# Side-chain swaps in a nanobody designed against a pithovirus sulfhydryl oxidase

Target, a pithovirus sulfhydryl oxidase: MCDPISTDPKKFGCGVWFSIHMLARNCKKDSDEDNFISFMNMISQTIPCKRCREHCVRFMETHKMENFKGLIDNFGNRIGLFKWSVSIHNSVNLRLGKPLVNMSDAYMIYDADIMCQDKCGTD

Starting nanobody: QVQLVESGGGLVQPRGSLRLSCAASGFTSHLIFMSWYRQAPGKEREMVSTIDVSLGSKNYSDSVKGRFTISRDNAKNTVYLHMNSLKPEDTAVYYCNAETIINDPWGQGTQVTVSS

Co-folded model of the target and the binder:
């Protein structure tokens, strides 16, 4: 459960990842994608954990978000940046020895209908 | 699309060694991860090892840690699973999986049988 006021990396990271995934999941147009990329660039500079920050910067240099823009499925959904967001999360999980999440499960977890409820950020 | 072809499976004696190969072809410029999974009869498919193709980070399941090594040939888009100290419980169909920008394809699998 994410604590709304915490500098503990385990609790702070949960909220940050949720924000990353929901913003990426809800890109509907080019300007949304550009805004997401700007958001990620700011986040990568401010992550409290130095090792986490360095890892994210290396991933972003290797797997450029710009290559994931404009990828649209047969139903008109913009799928590229959401895939990217799950991939960087899995890259962190790989480094930490945590289980990876496949795209099918990720889509179910971050379904637009499961957006923030009244209890976001609370126990 | 990225296509994956596994090879190197076979019959091996306990405590023996085997090297599996997974060759990726097609549009491989956007590979992110490559992984080995295995499925024994009557069991669910389980992760064996994963490598971050560009960053080189690696992970292993507890059941194979210290015995198996995942590696990558930079020039050939090929990932290897070096299996040492093989046990009968390692008997399974081994599958290669890739994560790419577009999709997450699977190989057809290669049989590894460790006989006593």
């Amino acid at each position: 459960m994410c604590d709304p006021i915490s500098t503990d990396p385990k609790k702070f990271g949960c909220g940050v990842w949720f924000s990353i995934h929901m913003l990426a999941r809800n890109c509907k147009k080019d300007s949304d994608e550009d805004n997401f990329i700007s958001f990620m660039n700011m986040i990568s500079q401010t992550i409290p954990c130095k090792r986490c920050r360095e890892h994210c910067v290396r991933f972003m240099e290797t797997h450029k978000m710009e290559n994931f823009k404009g990828l649209i499925d047969n139903f008109g959904n913009r799928i590229g940046l959401f895939k990217w967001s799950v991939s960087i999360h899995n890259s962190v999980n790989l480094r930490l020895g945590k289980p990876l999440v496949n795209m099918s499960d990720a889509y179910m977890i971050y379904d637009a209908d499961i957006m923030c409820q009244d209890k976001c950020g609370t126990d | 699309q990225v296509q994956l072809v596994e090879s190197g499976g076979g019959l091996v004696q306990p405590r023996g060694s085997l090297r599996l190969s997974c060759a990726a072809s097609g549009f491989t410029s956007h590979l992110i991860f490559m992984s080995w999974y295995r499925q024994a009869p009557g069991k669910e498919r389980e992760m064996v090892s994963t490598i971050d193709v560009s960053l080189g980070s690696k992970n292993y399941s507890d059941s194979v840690k210290g015995r198996f090594t995942i590696s990558r040939d930079n020039a050939k888009n090929t990932v290897y699973l070096h299996m040492n100290s093989l046990k009968p419980e390692d008997t399974a169909v081994y599958y290669c999986n890739a994560e790419t920008i577009i999709n997450d394809p699977w190989g057809q699998g290669t049989q590894v049988t460790v006989s006593s």

Numbering is sequential along each chain, not by antibody convention. All structures and effects on binding are computational predictions, not measurements.

The site is largely helical. The binder's CDR1 sets Ile32 against target Phe59, His63, Phe68 and Ser87, and Phe33 against target Ser87, Asn90, Ser91 and Leu94. CDR2 reaches from target Arg58 and Thr62 to Leu94 and Leu100, while CDR3 meets target Phe68, Lys83 and Ser87. Swaps always refer to the binder and are made on the running best, initially the starting design.

Step 1. In H30Y+D52M+S54G, the binder's His30 has no stable contact, Asp52 hydrogen-bonds to target Ser91, and Ser54 rests on target Thr62. The set is predicted to hurt binding and is dropped. Tyr30 finds no partner, Met52 lies against target Phe59 and Ser91, and Gly54 only grazes Thr62. Losing the serine side chain may contribute, but no swap is isolated.

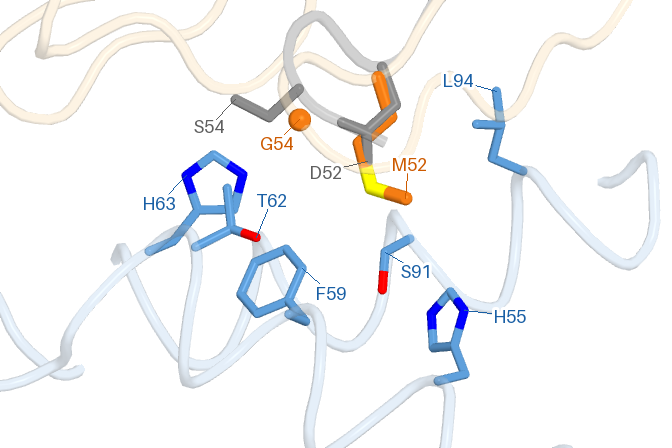
D52M and S54G near target Phe59, Thr62 and Ser91, with old side chains gray, new ones orange and target residues blue. Only one of the repeated predictions is pictured each time, with dashes for its possible hydrogen bonds; the description keeps to bonds found in a majority of the models.

Step 2. I32T+F33H+L55I alters both CDR1 contacts and the binder's Leu55, which lies on target Arg58 and Phe59. The variant is predicted to reduce affinity sharply and is discarded. No reliable complex emerges. Making two broad hydrophobic contacts more polar at once is a plausible cause.

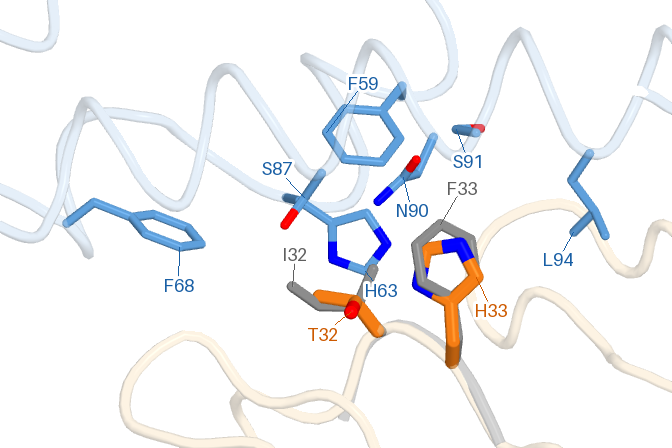
F33H and I32T overlaid on the earlier pose, with target Phe59, Phe68 and Leu94.

Step 3. K58I+N59R replaces the binder's Lys58, which skims target Leu94, and Asn59, which packs against it. With these swaps, the binder is expected to bind worse, so neither is kept. Ile58 remains peripheral, while Arg59 reaches target Gly97 and Lys98 and hydrogen-bonds to their backbone. These bonds may not repay the lost Leu94 packing.

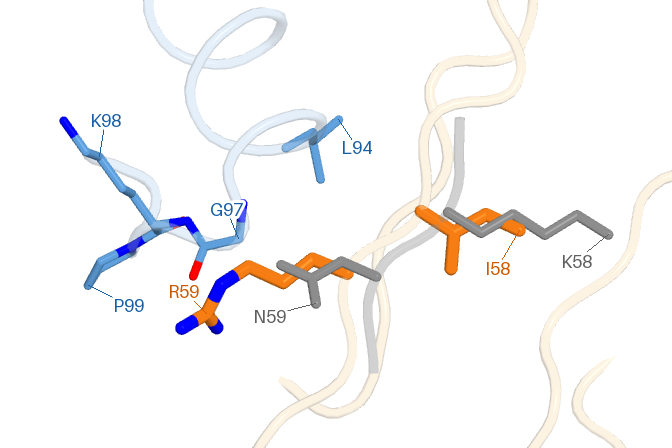
N59R and K58I beside target Leu94, Gly97 and Lys98.

Step 4. S57P+N59D+I101Q changes the binder's Ser57 and Asn59, both on target Leu94, and Ile101, on target Phe68. Predicted binding suffers badly, and the set is dropped. The variant has no dependable pose. Proline may distort CDR2, and aspartate and glutamine are poor matches for nonpolar partners.

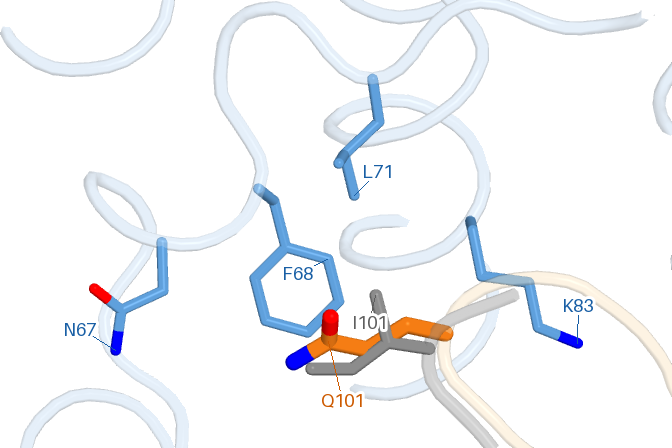
I101Q near target Phe68, Leu71 and Lys83.

Step 5. D52L replaces the aspartate that hydrogen-bonds to target Ser91. The swap is predicted to enhance affinity and enters the running best. Leu52 packs against target Phe59, and the binder's Ser54 gains a hydrogen bond to target His63. Elsewhere, the binder's Leu55 leaves Phe59, its Ile32 leaves target Ser87, and its Glu99 trades a salt bridge with target Lys83 for packing. A nonpolar group probably suits this spot beside an aromatic ring better than a charge that is costly to strip of water.

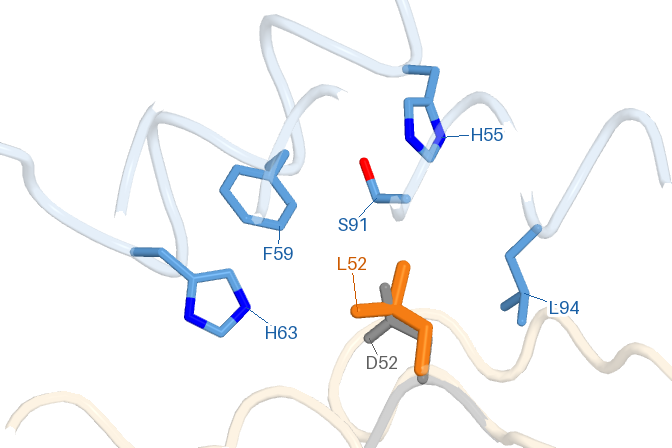
D52L among target Phe59, His63 and Ser91.

Step 6. E99D shortens the binder's Glu99, which leans on target Lys83 and hydrogen-bonds to target Ser87. If it is made, the binder is predicted to bind worse, and the running best stands. Asp99 forms a salt bridge with Lys83 but loses the Ser87 bond, while the binder's Ile32 regains contact with Ser87. The shorter reach may be a net cost in this setting.

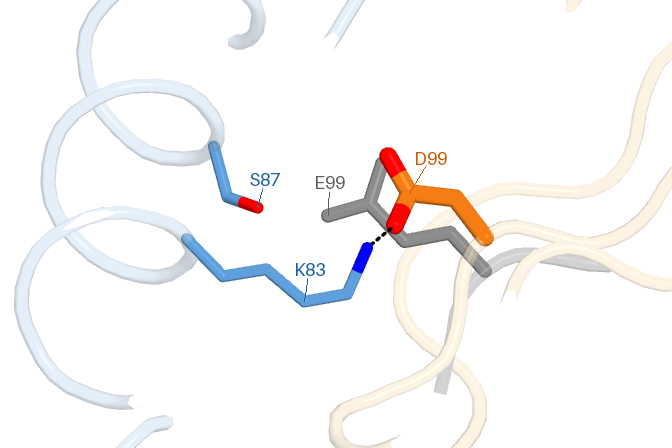
E99D with target Lys83 and Ser87.

Step 7. S54A+I102P concerns the binder's Ser54, which touches target Thr62 and hydrogen-bonds to target His63, and Ile102, at the fringe of target Lys83. The pair hurts modelled binding and is not retained. Ala54 keeps the Thr62 contact, and Pro102 stays marginal. The missing hydroxyl is a likely cause, although proline may also constrain CDR3.

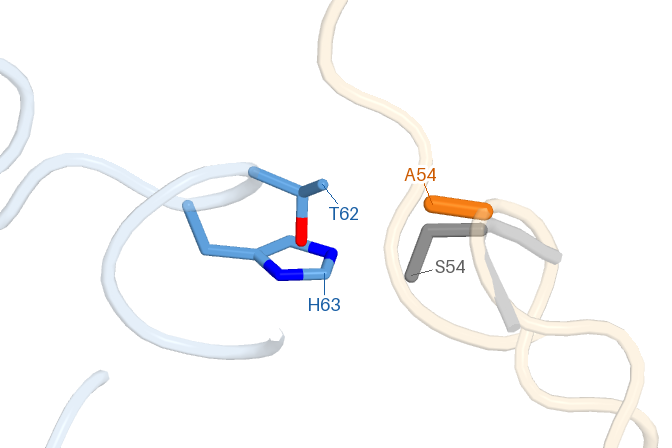
S54A beside target Thr62 and His63.

Step 8. In S57D+I102N+D104N, the binder's Ser57 only brushes target Leu94 and Arg95, Ile102 grazes target Lys83, and Asp104 forms a salt bridge with that lysine. The variant raises predicted affinity and becomes the running best. Asp57 packs on Leu94 and Arg95 and pairs with the arginine's charge. Asn102 skims target Leu71, and Asn104 hydrogen-bonds to Lys83, whose salt bridge passes to the binder's Glu99. The new charge pair at Arg95 is an attractive explanation, though it is not tested alone.

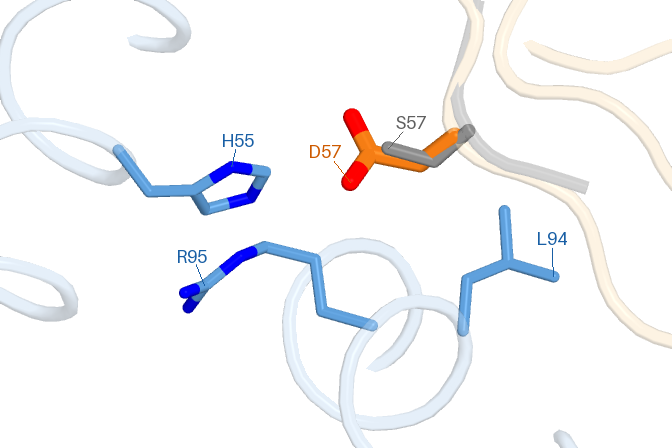
S57D near target His55, Leu94 and Arg95.

Step 9. K58T+E99D changes the binder's Lys58, still marginal to target Leu94, and Glu99, now bonded to both target Lys83 and Ser87. The binder is expected to bind better, and both swaps are carried forward. Thr58 stays peripheral, and Asp99 holds only the Lys83 salt bridge. The binder's Phe33 exchanges target Ser87 for target Leu100, which the binder's Thr50 releases. Its Ser54 settles against target His63, and its Asn104 loses the Lys83 bond. Since E99D alone was unfavorable in step 6, the changed background or the removal of a positive charge near this basic site may matter. The contacts do not settle which.

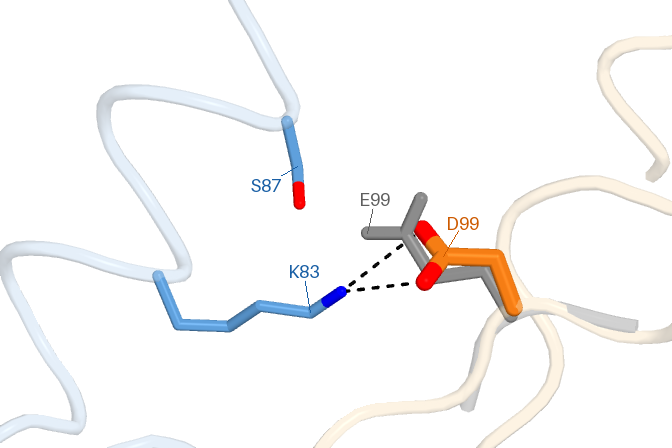
E99D near target Lys83 and Ser87.

Step 10. F33I+D57Y+D99V replaces the binder's Phe33, on target Asn90, Ser91, Leu94 and Leu100, along with Asp57 and Asp99, paired with target Arg95 and Lys83. The set is predicted to hurt binding severely and is dropped. Ile33 and Val99 hardly reach the target, while Tyr57 lies on target His55 and Arg95. New hydrogen bonds to Lys83 from the binder's Asn104 and Ile101 backbone apparently cannot replace an aromatic contact and both salt bridges.

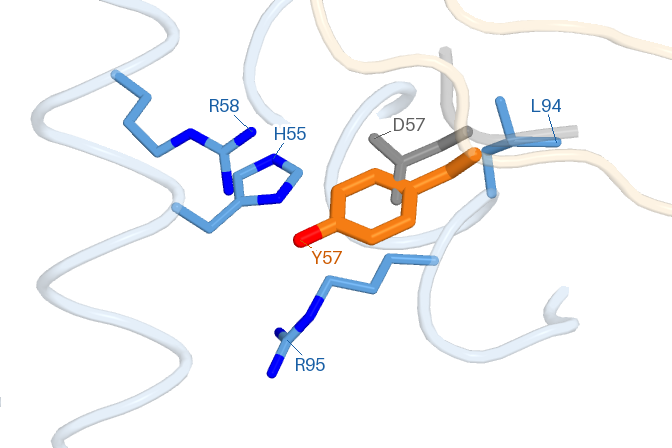
D57Y with target His55, Leu94 and Arg95.

Step 11. F33M+D99L+I101L changes the binder's Phe33 ring over target Leu94, its Asp99 partner for target Lys83, and its Ile101 on target Phe68. Computed affinity falls steeply, and the variant is discarded. No trustworthy pose results. All three replacements are hydrophobic, which suggests that shape and charge matter beyond nonpolar character.

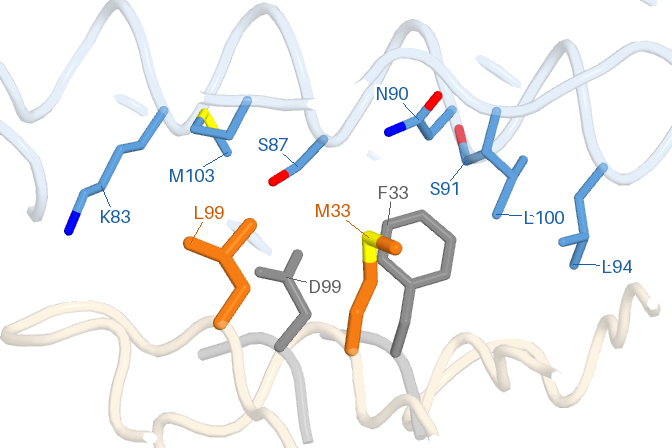
F33M and D99L near target Lys83, Ser91 and Leu94.

Step 12. L55S shrinks the binder's Leu55, which rests on target Arg58. With this swap, binding is expected to be worse, so leucine stays. Ser55 holds no lasting contact. The binder also loses the Ser54 bond to target His63, Asp57 packing on target Leu94, and the Thr100 backbone bond to target Lys83. Leucine probably covers the nonpolar stem of the arginine and helps seat the loop.

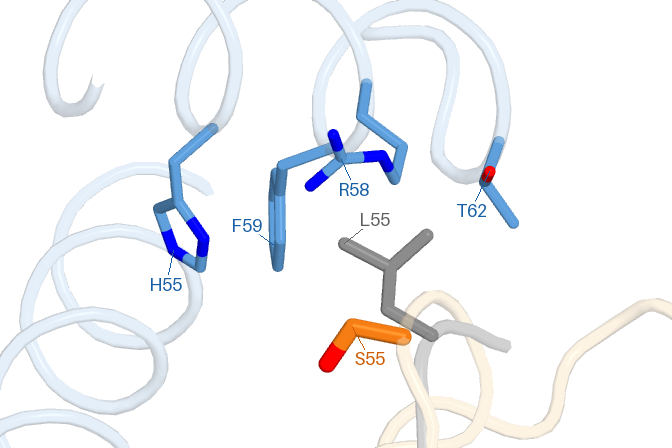
L55S near target Arg58, Phe59 and Thr62.

Step 13. L31I+N102S alters the binder's Leu31 and Asn102, which only graze target His63 and Leu71, respectively. The pair leaves predicted binding about the same and is not adopted. Both new side chains remain just as marginal, consistent with edge positions that tolerate conservative swaps.

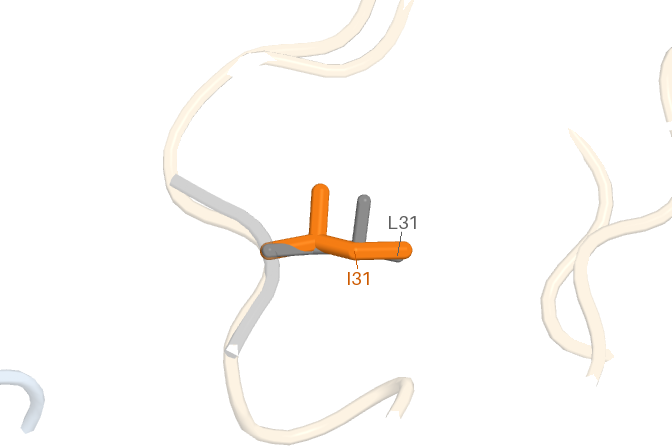
L31I, with no target residue close enough to be drawn.

Step 14. H30N+S54A+L55F involves the binder's unengaged His30, its Ser54 on target Thr62 and His63, and its Leu55 on target Arg58. The variant is predicted to reduce affinity and is set aside. Asn30 stays free, and Phe55 spreads across target His55, Arg58, Phe59, Thr62 and His63. However, Ala54 loses the hydrogen bond and most packing, and the binder's Leu52 leaves Phe59. The ring may displace its neighbors rather than add to them.

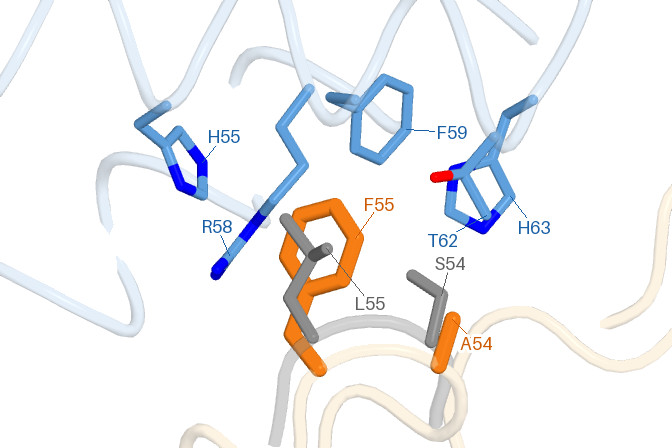
L55F and S54A among target His55, Arg58, Phe59, Thr62 and His63.

Step 15. L52M+L55R replaces the binder's leucines on target Phe59 and Arg58. If both are made, the binder is expected to bind far worse, and neither is kept. Met52 touches target Phe59 and Ser91, but Arg55 sits close to the like-charged Arg58. The pose shifts, and the binder's Phe33, Ser54 and Asp57 each lose some packing. Repulsion is the likeliest cause.

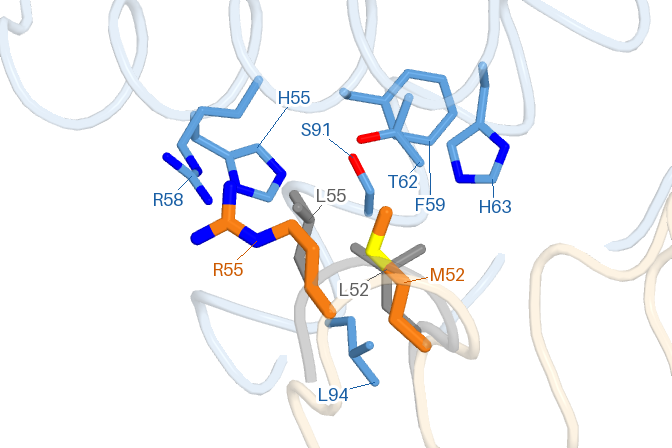
L52M and L55R near target Arg58, Phe59 and Ser91.

Step 16. I32M+L55T+N59Y changes the binder's Ile32, on target Phe59, His63, Phe68 and Ser87, Leu55, on target Arg58, and Asn59, on target Leu94 and Gly97. Modelled binding is greatly weakened, and the set is dropped. Thr55 disengages, and Tyr59 moves onto the target loop from Gly97 to Leu100. The binder's Met32 and Leu52 both miss Phe59, and its Thr50 leaves Leu94. Added loop contacts seem a poor trade for these helical ones.

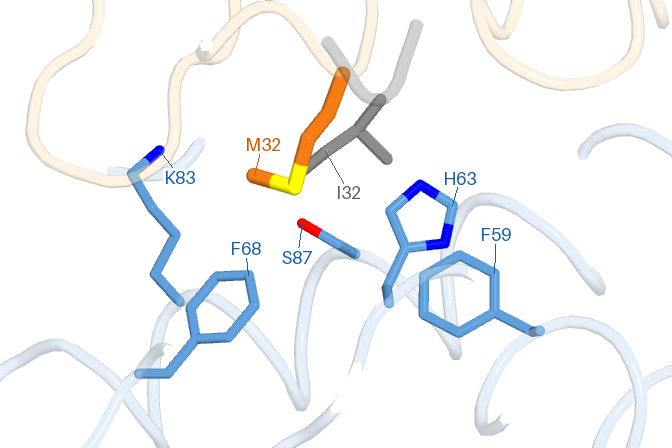
I32M near target Phe59, His63, Phe68 and Ser87.

Step 17. I51Y+N59M swaps the binder's Ile51, which skims target Leu94, and Asn59, which lies on target Leu94 and Gly97. The variant is predicted to reduce affinity heavily and is discarded. Its placement is too uncertain to read contacts. This isoleucine usually faces the nanobody core, so tyrosine may disturb the support for CDR2.

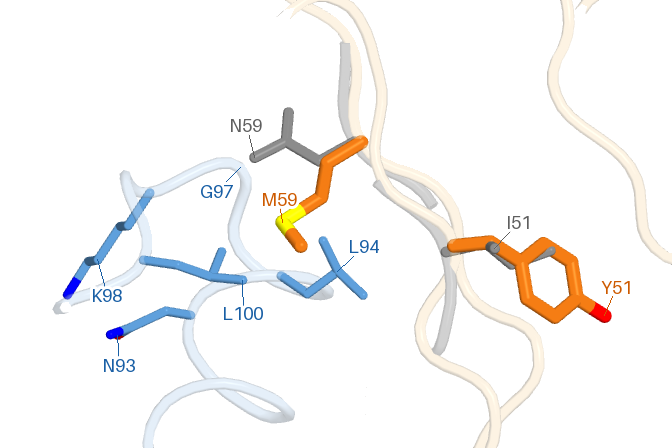
N59M and I51Y overlaid on the earlier pose, with target Leu94, Gly97 and Leu100.

Step 18. F33Y+L55R+T58Y alters the binder's Phe33, spanning target Asn90, Ser91, Leu94 and Leu100, Leu55, on target Arg58, and Thr58, at the edge of Leu94. The binder is expected to bind much worse, so the running best is unchanged. Tyr33 hydrogen-bonds to the backbone of target Ser87 and Ser91, and Tyr58 stays peripheral. Arg55 hydrogen-bonds to target His55 but lies near both target Arg58 and Arg95. As in step 15, repulsion may outweigh the gains.

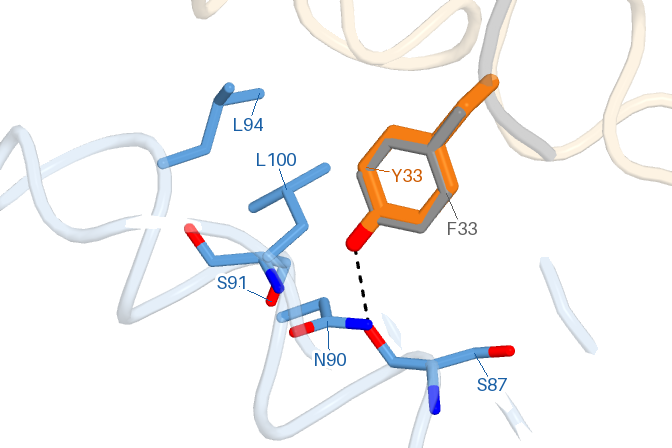
F33Y among target Ser87, Asn90, Ser91 and Leu94.

Step 19. L55P+D57E changes the binder's Leu55, on target Arg58, and Asp57, which packs on target Leu94 and forms a salt bridge with target Arg95. The pair is predicted to hurt binding badly and is dropped. Pro55 still touches Arg58, but Glu57 keeps only packing on Arg95. The binder's His30 takes over target His63 from Ser54. Proline may reshape the loop, and the longer acid may be misplaced for pairing.

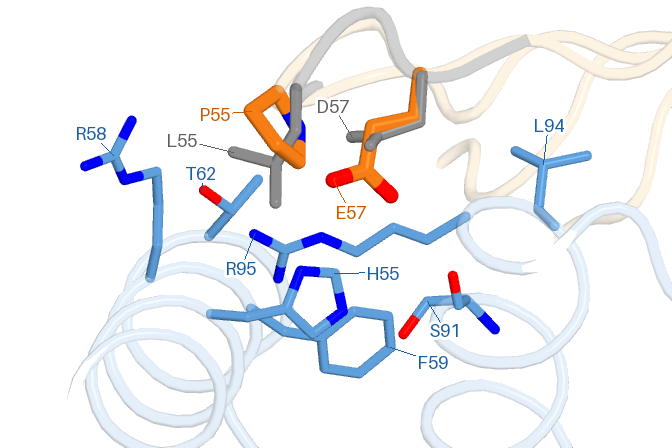
D57E and L55P near target Arg58, Leu94 and Arg95.

The overall best design comes from step 9 and carries D52L+S57D+K58T+E99D+I102N+D104N. It is predicted to bind far better than the start, with a confidently modelled interface.

Final nanobody: QVQLVESGGGLVQPRGSLRLSCAASGFTSHLIFMSWYRQAPGKEREMVSTILVSLGDTNYSDSVKGRFTISRDNAKNTVYLHMNSLKPEDTAVYYCNADTINNNPWGQGTQVTVSS

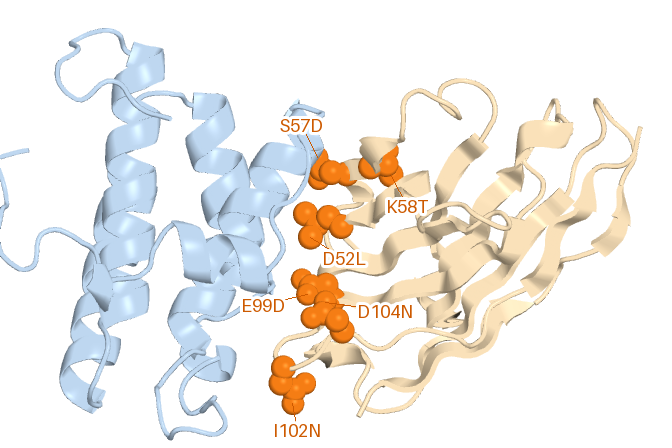
The whole final complex, with the target pale blue, the binder pale orange and side chains that differ from the start as orange spheres.

The predictions favor a hydrophobic center flanked by acids. The binder's Ile32, Leu52 and Ile101 cover the patch around target Phe59 and Phe68, while its Phe33, Thr50 and Asn59 surround target Leu94. The clearest evidence is for leucine over aspartate at binder position 52 and leucine over serine at 55, against target Arg58. Most other preferences are inferred from combined swaps.

Around this center, the models favor a small hydroxyl at binder position 54 for target His63, aspartate at 57 for target Arg95, and an acid at 99 for target Lys83, with its best length apparently dependent on context. The binder's Thr100 backbone also bonds to Lys83, while its positions 31 and 102 appear tolerant. The predictions argue against positive charge near the target's arginines, proline in CDR2, more polar residues at the hydrophobic contacts, and long or bulky side chains that gain contacts at the expense of packing on target Phe59 and Leu94.